# Editing a nanobody against bacterial acylphosphatase

The target is a bacterial acylphosphatase.

Target sequence: MTMQDHAAAATITVRGRVQGVGYRMFALRTARELGLVGTVRNEPDGRTVTIEVEGDRAAIETFAARCAQGPPRAHVEDCRIEWRTPTGQYRDFRIEV

Starting nanobody, numbered sequentially along its chain: QVQLVETGGGLVQPGGSLRLSCTASGFNISDHFMNWVRQAPGKGLEWLSSINGKLKMYLYADSVKGRFTISRDNAKNTLYLQMNSLQPDDTAVYFCAKEAGDSPSSGYDYWGQGTQVTVSS

Predicted structure:
Amino acid sequence: MTMQDHAAAATITVRGRVQGVGYRMFALRTARELGLVGTVRNEPDGRTVTIEVEGDRAAIETFAARCAQGPPRAHVEDCRIEWRTPTGQYRDFRIEV
Amino acid sequence: QVQLVETGGGLVQPGGSLRLSCTASGFNISDHFMNWVRQAPGKGLEWLSSINGKLKMYLYADSVKGRFTISRDNAKNTLYLQMNSLQPDDTAVYFCAKEAGDSPSSGYDYWGQGTQVTVSS
């Protein structure tokens, strides 16, 4: 589904102890609860999770705040949010390699 | 008495760099969303970037991602904006501003006088 007037998009980059702690499942569950689409992946550096997210601007802001907290076993050192133009290409939220 | 004072503006050639500083008094910058915004001649305010030290959040507008970096020094209670690859359309008065609430886009309750950045040959 493509959202025209209120659609927004962001790349969220989370650094810290965020791999191997259930972070990607946390992101998946949270994005689906908020009606957001996109992807989440671990980066090869062992310390970074990258999220591409599209949907309602306010929902993305809420999602980003939860990503900055992370799941209980995570220790987030920083959470960077870079707003961008939506692509409209995502149909669901998925974990990617 | 909350006060924000921006410094570091000036004249720079296209492709150049500047670092802006914003020194705060009367509150602790790490506890709040702190923002950089700019106003180009004849234009409205444009939000550029935000930081919240407690939440470890760093936010960037599409127009400046990859070129501008927000940072802070808590010991000096000072906010920074590193601006690289400056172009003439970056010419503006740059303000730092304190967010009123605990969420981004909560509106600004305090800001400084601004510092002029001019990018010209």

All structures and changes in binding described here are computed predictions, not measurements.

## CDR2 and the target strand

Round 1 makes L55→I, K56→A and L59→G in the binder's CDR2. Originally, L55 grazes target A68 and L59 rests against target I81, while K56 lies against target E77 and shares a backbone hydrogen bond with target C79. The combination is predicted to be strongly affinity-reducing, so the starting design remains the current lead. The variant cannot be placed reliably on the target, possibly because alanine and glycine remove too much contact surface.

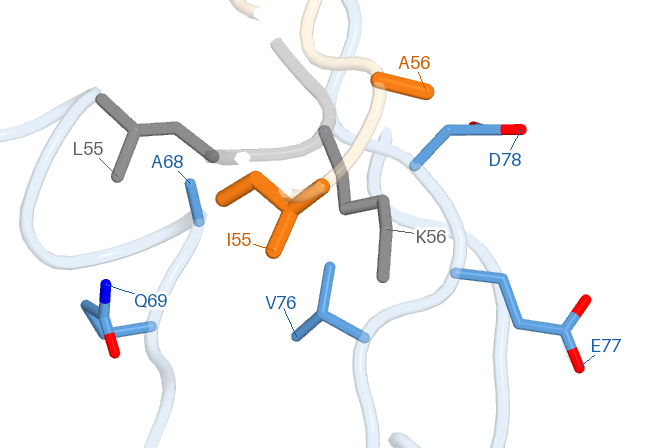
K56→A and L55→I are overlaid on the earlier pose near target A68 and E77, with old side chains gray, new ones orange and target residues blue. Each close-up shows one of several predicted models, with close polar atoms joined by dashes; the discussion ignores those that don't recur across predictions.

Round 2 pairs L55→D, beside target A68, with Y58→F. Binder Y58 touches target D78 and R80, and its backbone pairs with target C79 and I81. The prediction is a large regression from the current lead. No dependable complex emerges, and either the added charge or the missing hydroxyl could be responsible.

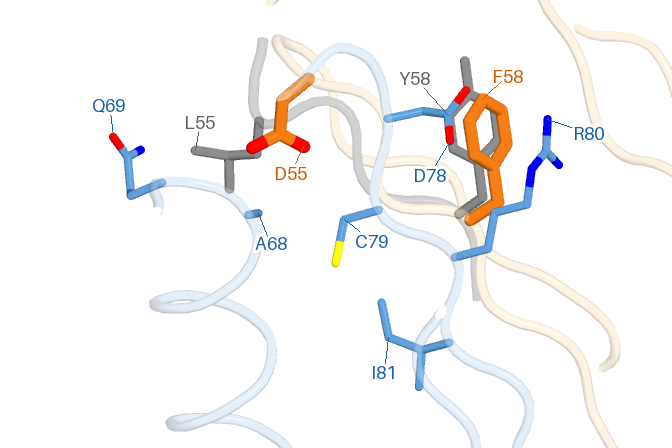
Y58→F and L55→D are overlaid on the earlier pose near target A68, D78 and R80.

## The CDR1 and CDR2 periphery

Round 3 introduces S30→N and F33→W in CDR1 and N52→H in CDR2, all at positions without persistent target contact. Predicted affinity is about the same as the current lead's, and the edits are not kept. The new residues also stay off the target, which may explain the tolerance. Binder M57 loses its contact with target I81 at no apparent net cost.

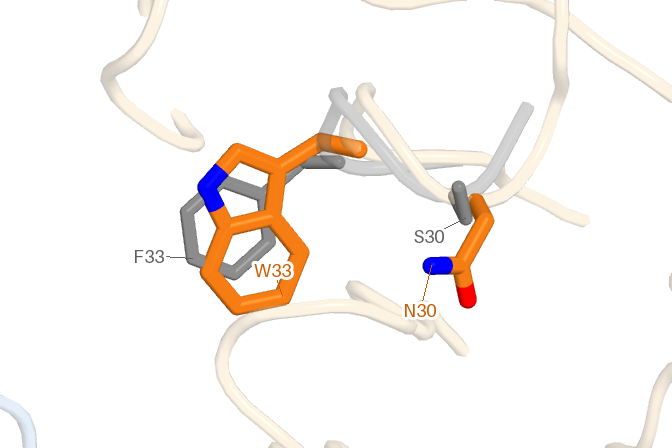
S30→N and F33→W are shown with no target residue near enough to draw.

## CDR2 and CDR3 along the strand and helix

Round 4 combines Y58→V, L59→W and S105→R. Binder Y58 and L59 sit along the target strand around I81, and S105, in CDR3, hydrogen-bonds to E61 on the target helix. Computed binding is sharply down, and the edits are dropped. The binding geometry becomes uncertain. Valine may cover too little of the strand, or the two bulkier residues may crowd the interface.

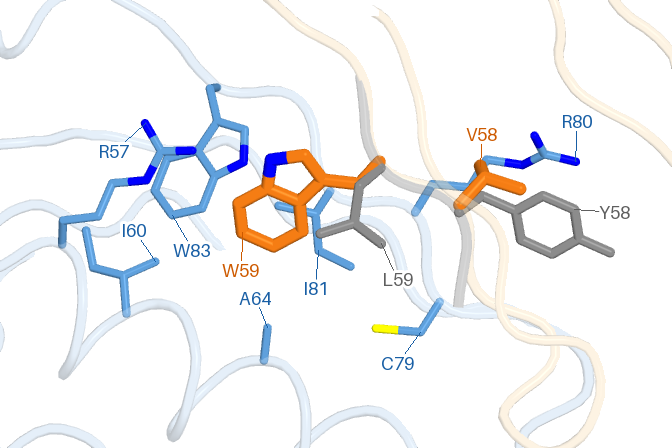
L59→W and Y58→V are superimposed on the earlier pose beside target A64, R80, I81 and W83.

Round 5 tests K56→N, Y58→F and S105→V, replacing side chains that meet target E77, the D78/R80 pair and E61, respectively. Against the current lead, the variant loses heavily on predicted affinity. It has no well-defined placement. Valine cannot supply serine's side-chain hydrogen bond, which is one possible cause, although Y58→F also recurs from round 2.

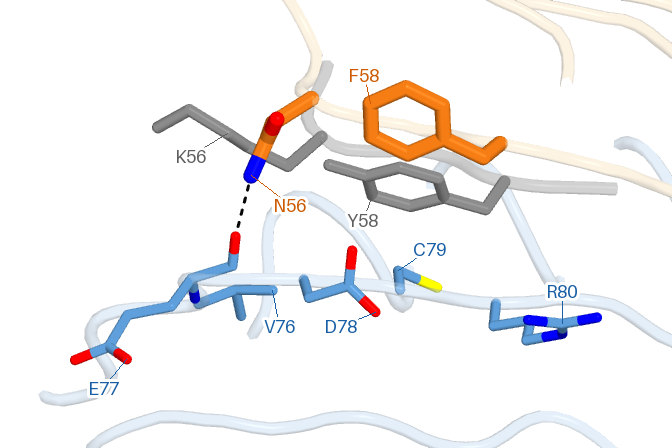
Y58→F and K56→N appear with target V76 through R80.

Round 6 makes K56→Q, M57→L and Y58→R. Binder K56 and Y58 pair with the target strand, and between them M57 nestles against target A64, A65, A68 and I81. In the modelled complex, this set is strongly affinity-reducing and is discarded. Without a trustworthy structure, the loss cannot be assigned to any one edit.

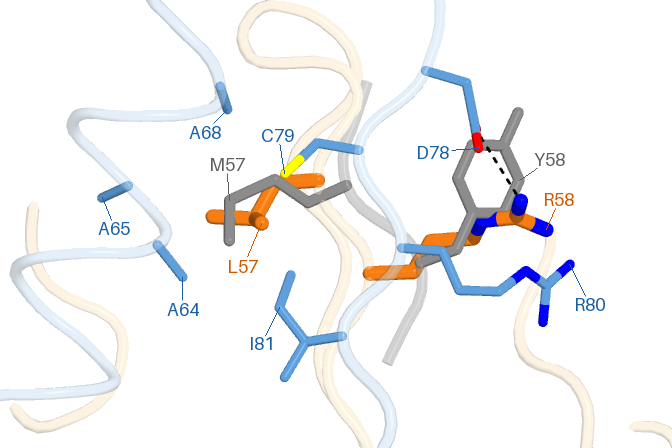
M57→L and Y58→R appear with target A64, A65, A68 and D78 through I81.

Round 7 applies L55→H, Y58→H and S105→D, where the binder brushes target A68, lies across target D78 and R80, and bonds to target E61. The computed result falls far behind the current lead. New contacts are unresolved, but an aspartate facing target E61 would be expected to repel it.

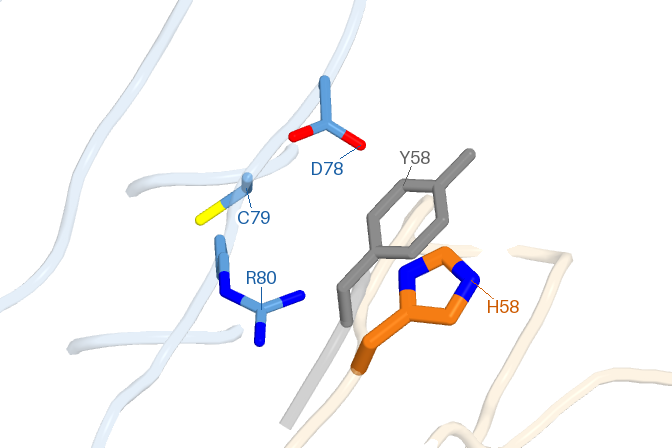
Y58→H is shown beside target D78, C79 and R80.

Round 8 tries L55→R, L59→G and S105→G, at the binder's light contact with target A68 and its contacts with target I81 and E61. Predicted affinity is much lower than that of the current lead, which stays in place. The variant finds no convincing position. The glycines plausibly cost both hydrophobic contact and a hydrogen bond, while loosening the backbone.

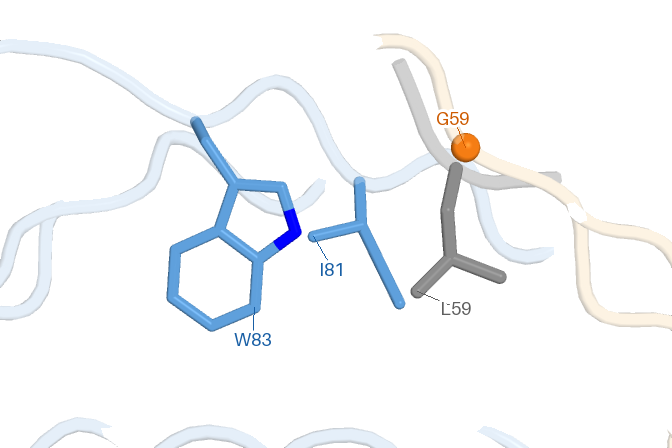
L59→G is shown with target I81 and W83.

Round 9 pairs M57→L with L59→Y. Binder M57 touches target A64, A65, A68 and I81, and binder L59 touches only target I81. Predicted binding is up, and the variant becomes the current lead. L57 keeps the helix alanines and exchanges target I81 for C79, while Y59 spans target I81 and W83. Binder K56 also gains a hydrogen bond to the backbone of target V76. Leucine may fit snugly between helix and strand, and the tyrosine ring may cover more nonpolar surface, but their contributions are not separated.

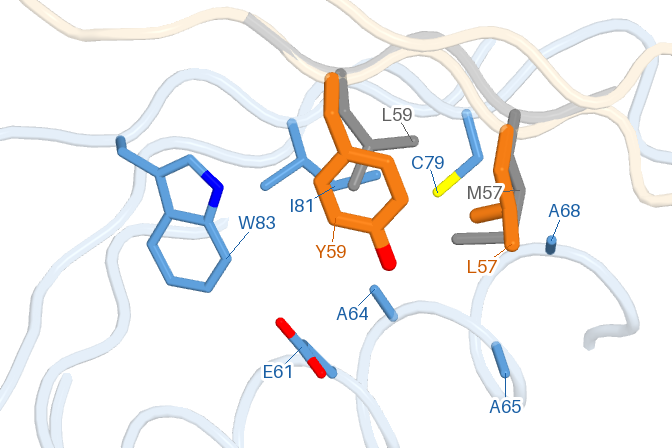
M57→L and L59→Y appear among target A64, A65, A68, C79, I81 and W83.

Round 10 combines K54→P, L57→M and S103→E. Of these binder residues, only L57 consistently meets the target, at A64, A65, A68 and C79. The variant loses to the current lead by a wide margin on modelled affinity. Its placement is unreliable. Methionine is accommodated in the starting design, so proline distorting CDR2, or glutamate adding charge in CDR3, may matter more than the reversion.

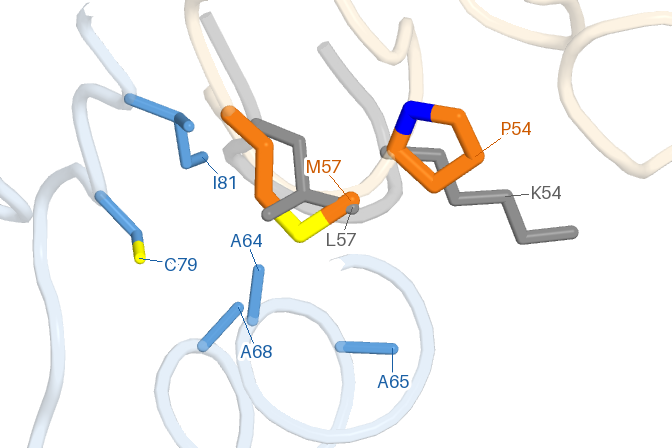
L57→M and K54→P are laid over the earlier pose near target A64, A65, A68 and C79.

Round 11 makes K56→I, Y59→H and S105→K. Binder K56 hydrogen-bonds to the target backbone at V76 and C79, Y59 covers target I81 and W83, and S105 bonds to target E61. Together the edits are predicted to be severely affinity-reducing, and none is retained. No clear binding mode remains. Isoleucine lacks lysine's polar tip and histidine is less hydrophobic than tyrosine, so several contacts may suffer at once.

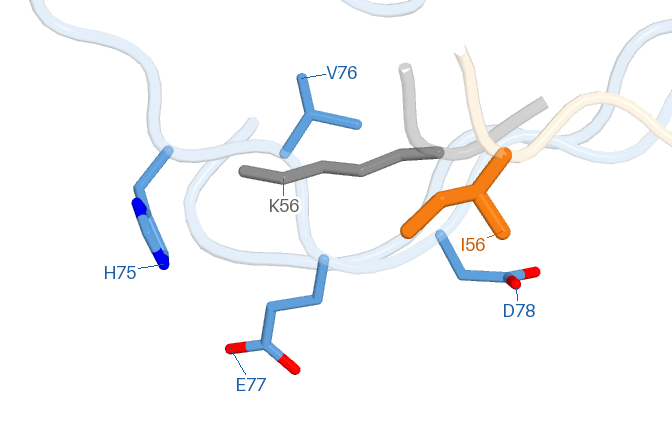
K56→I is shown beside target H75 through D78.

Round 12 introduces Y58→R, S103→T and Y108→M. Binder Y58 lies over target D78 and R80, whereas the two CDR3 residues have no lasting target contact. The prediction is an improvement on the current lead, and all three edits carry forward. R58 preserves the backbone bonds to target C79 and I81 and forms a salt bridge with target D78, although it approaches the like-charged target R80. T103 and M108 remain off the target, making the salt bridge a plausible but unisolated explanation. Both L57 and R58 also occur in round 6, which suggests that K56→Q, or the absence of Y59, matters to that loss.

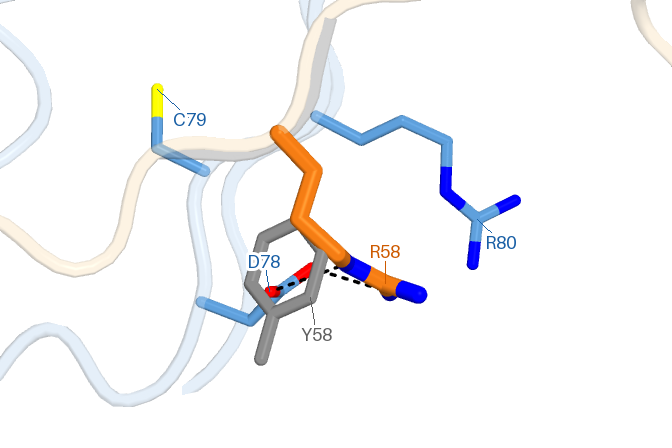
Y58→R appears with target D78, C79 and R80.

## The CDR1 and CDR3 periphery

Round 13 tests H32→Y in CDR1 and A100→S in CDR3, where neither original residue regularly touches the target. Computed affinity is far below that of the current lead, and the pair is dropped. Neither replacement engages the target, so the contacts do not explain the loss.

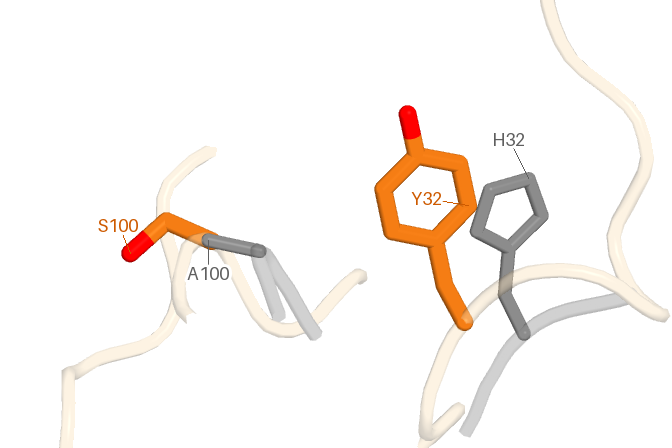
H32→Y and A100→S are shown with no target residue within drawing range.

## Contacts with the target strand and helix

Round 14 applies K56→I, Y59→M and S105→N. Binder K56 engages target V76, E77 and C79, Y59 meets target I81 and W83, and S105 bonds to target E61. Predicted binding is steeply down, leaving the current lead unchanged. The complex is poorly defined. Round 11 alters the same positions with a similar result, suggesting that at least one of these side chains is hard to replace.

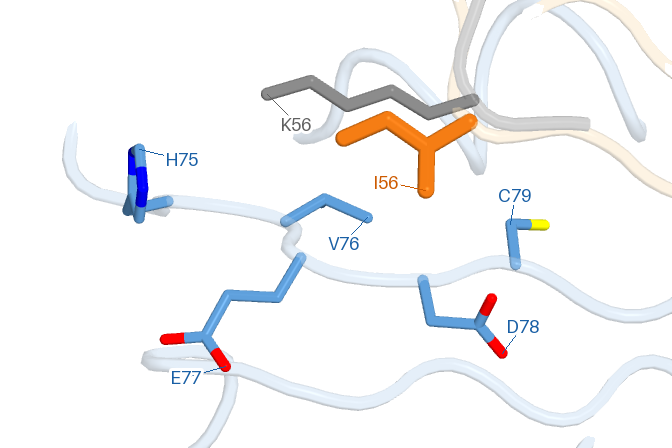
K56→I appears alongside target H75 through C79.

Round 15 pairs L57→T with P104→L. Binder L57 sits against the target's helix alanines and C79, and binder P104 leans on target E61. Against the current lead, the variant loses badly on predicted affinity. No reliable arrangement is found. Threonine may be too short and polar for the nonpolar patch, or removing proline may unsettle CDR3.

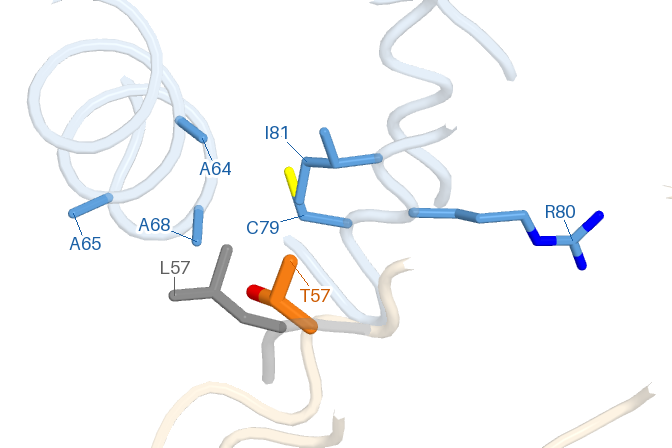
L57→T is overlaid on the earlier pose among target A64, A65, A68, C79 and I81.

## Loop positions around the interface

Round 16 makes H32→Y, G53→E and E99→S, one in each CDR and none at a stable target contact. The combination is predicted to be affinity-enhancing and becomes the current lead. The new residues form no persistent target contacts, and binder K56 loses its hydrogen bond to target V76, so the contacts do not account for the gain. H32→Y also belongs to the losing variant of round 13, a reminder that a group's outcome says little about each member.

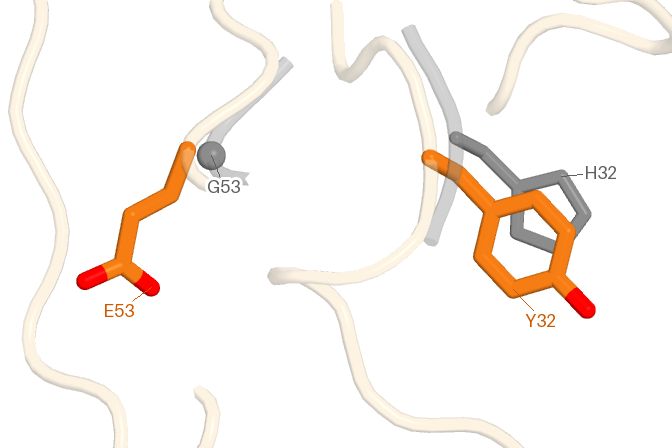
H32→Y and G53→E are shown without target residues, none being close enough to draw.

## The whole interface

The best design is that of round 16, which is predicted to bind far better than the starting nanobody. It carries H32→Y, G53→E, M57→L, Y58→R, L59→Y, E99→S, S103→T and Y108→M, and its interface is modelled with confidence.

Final sequence: QVQLVETGGGLVQPGGSLRLSCTASGFNISDYFMNWVRQAPGKGLEWLSSINEKLKLRYYADSVKGRFTISRDNAKNTLYLQMNSLQPDDTAVYFCAKSAGDTPSSGMDYWGQGTQVTVSS

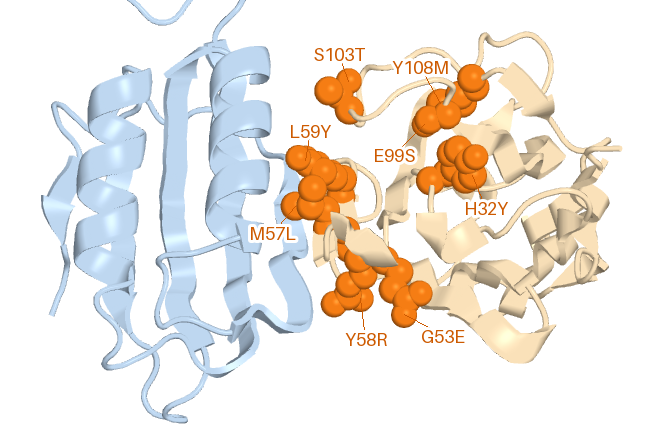
The final complex shows the target in pale blue and the binder in pale orange, with side chains that differ from the start as orange spheres.

The predictions favor a binder that pairs with the target strand, using the backbones of binder positions 56, 58 and 60 against target C79, I81 and W83. Along this stretch they favor a nonpolar leucine at 57 against the target's helix alanines, an arginine at 58 reaching target D78, and an aromatic tyrosine at 59 across target I81 and W83. Lysine stays at 56 beside target E77, though its bond to target V76 appears dispensable.

Binder P104 and the small hydroxyl side chain of S105 meet target E61. In the framework, W47 touches target W83, Y60 target R80 and E82, D62 target R84, and K65 target E82, with no alternatives tested.

Every variant that edits binder L55, K56, P104 or S105 is predicted to bind much worse, as are those with threonine at 57 or glycine at 59. Because these edits always come with others, they are best treated as risks to avoid, with no single one shown to cause the loss.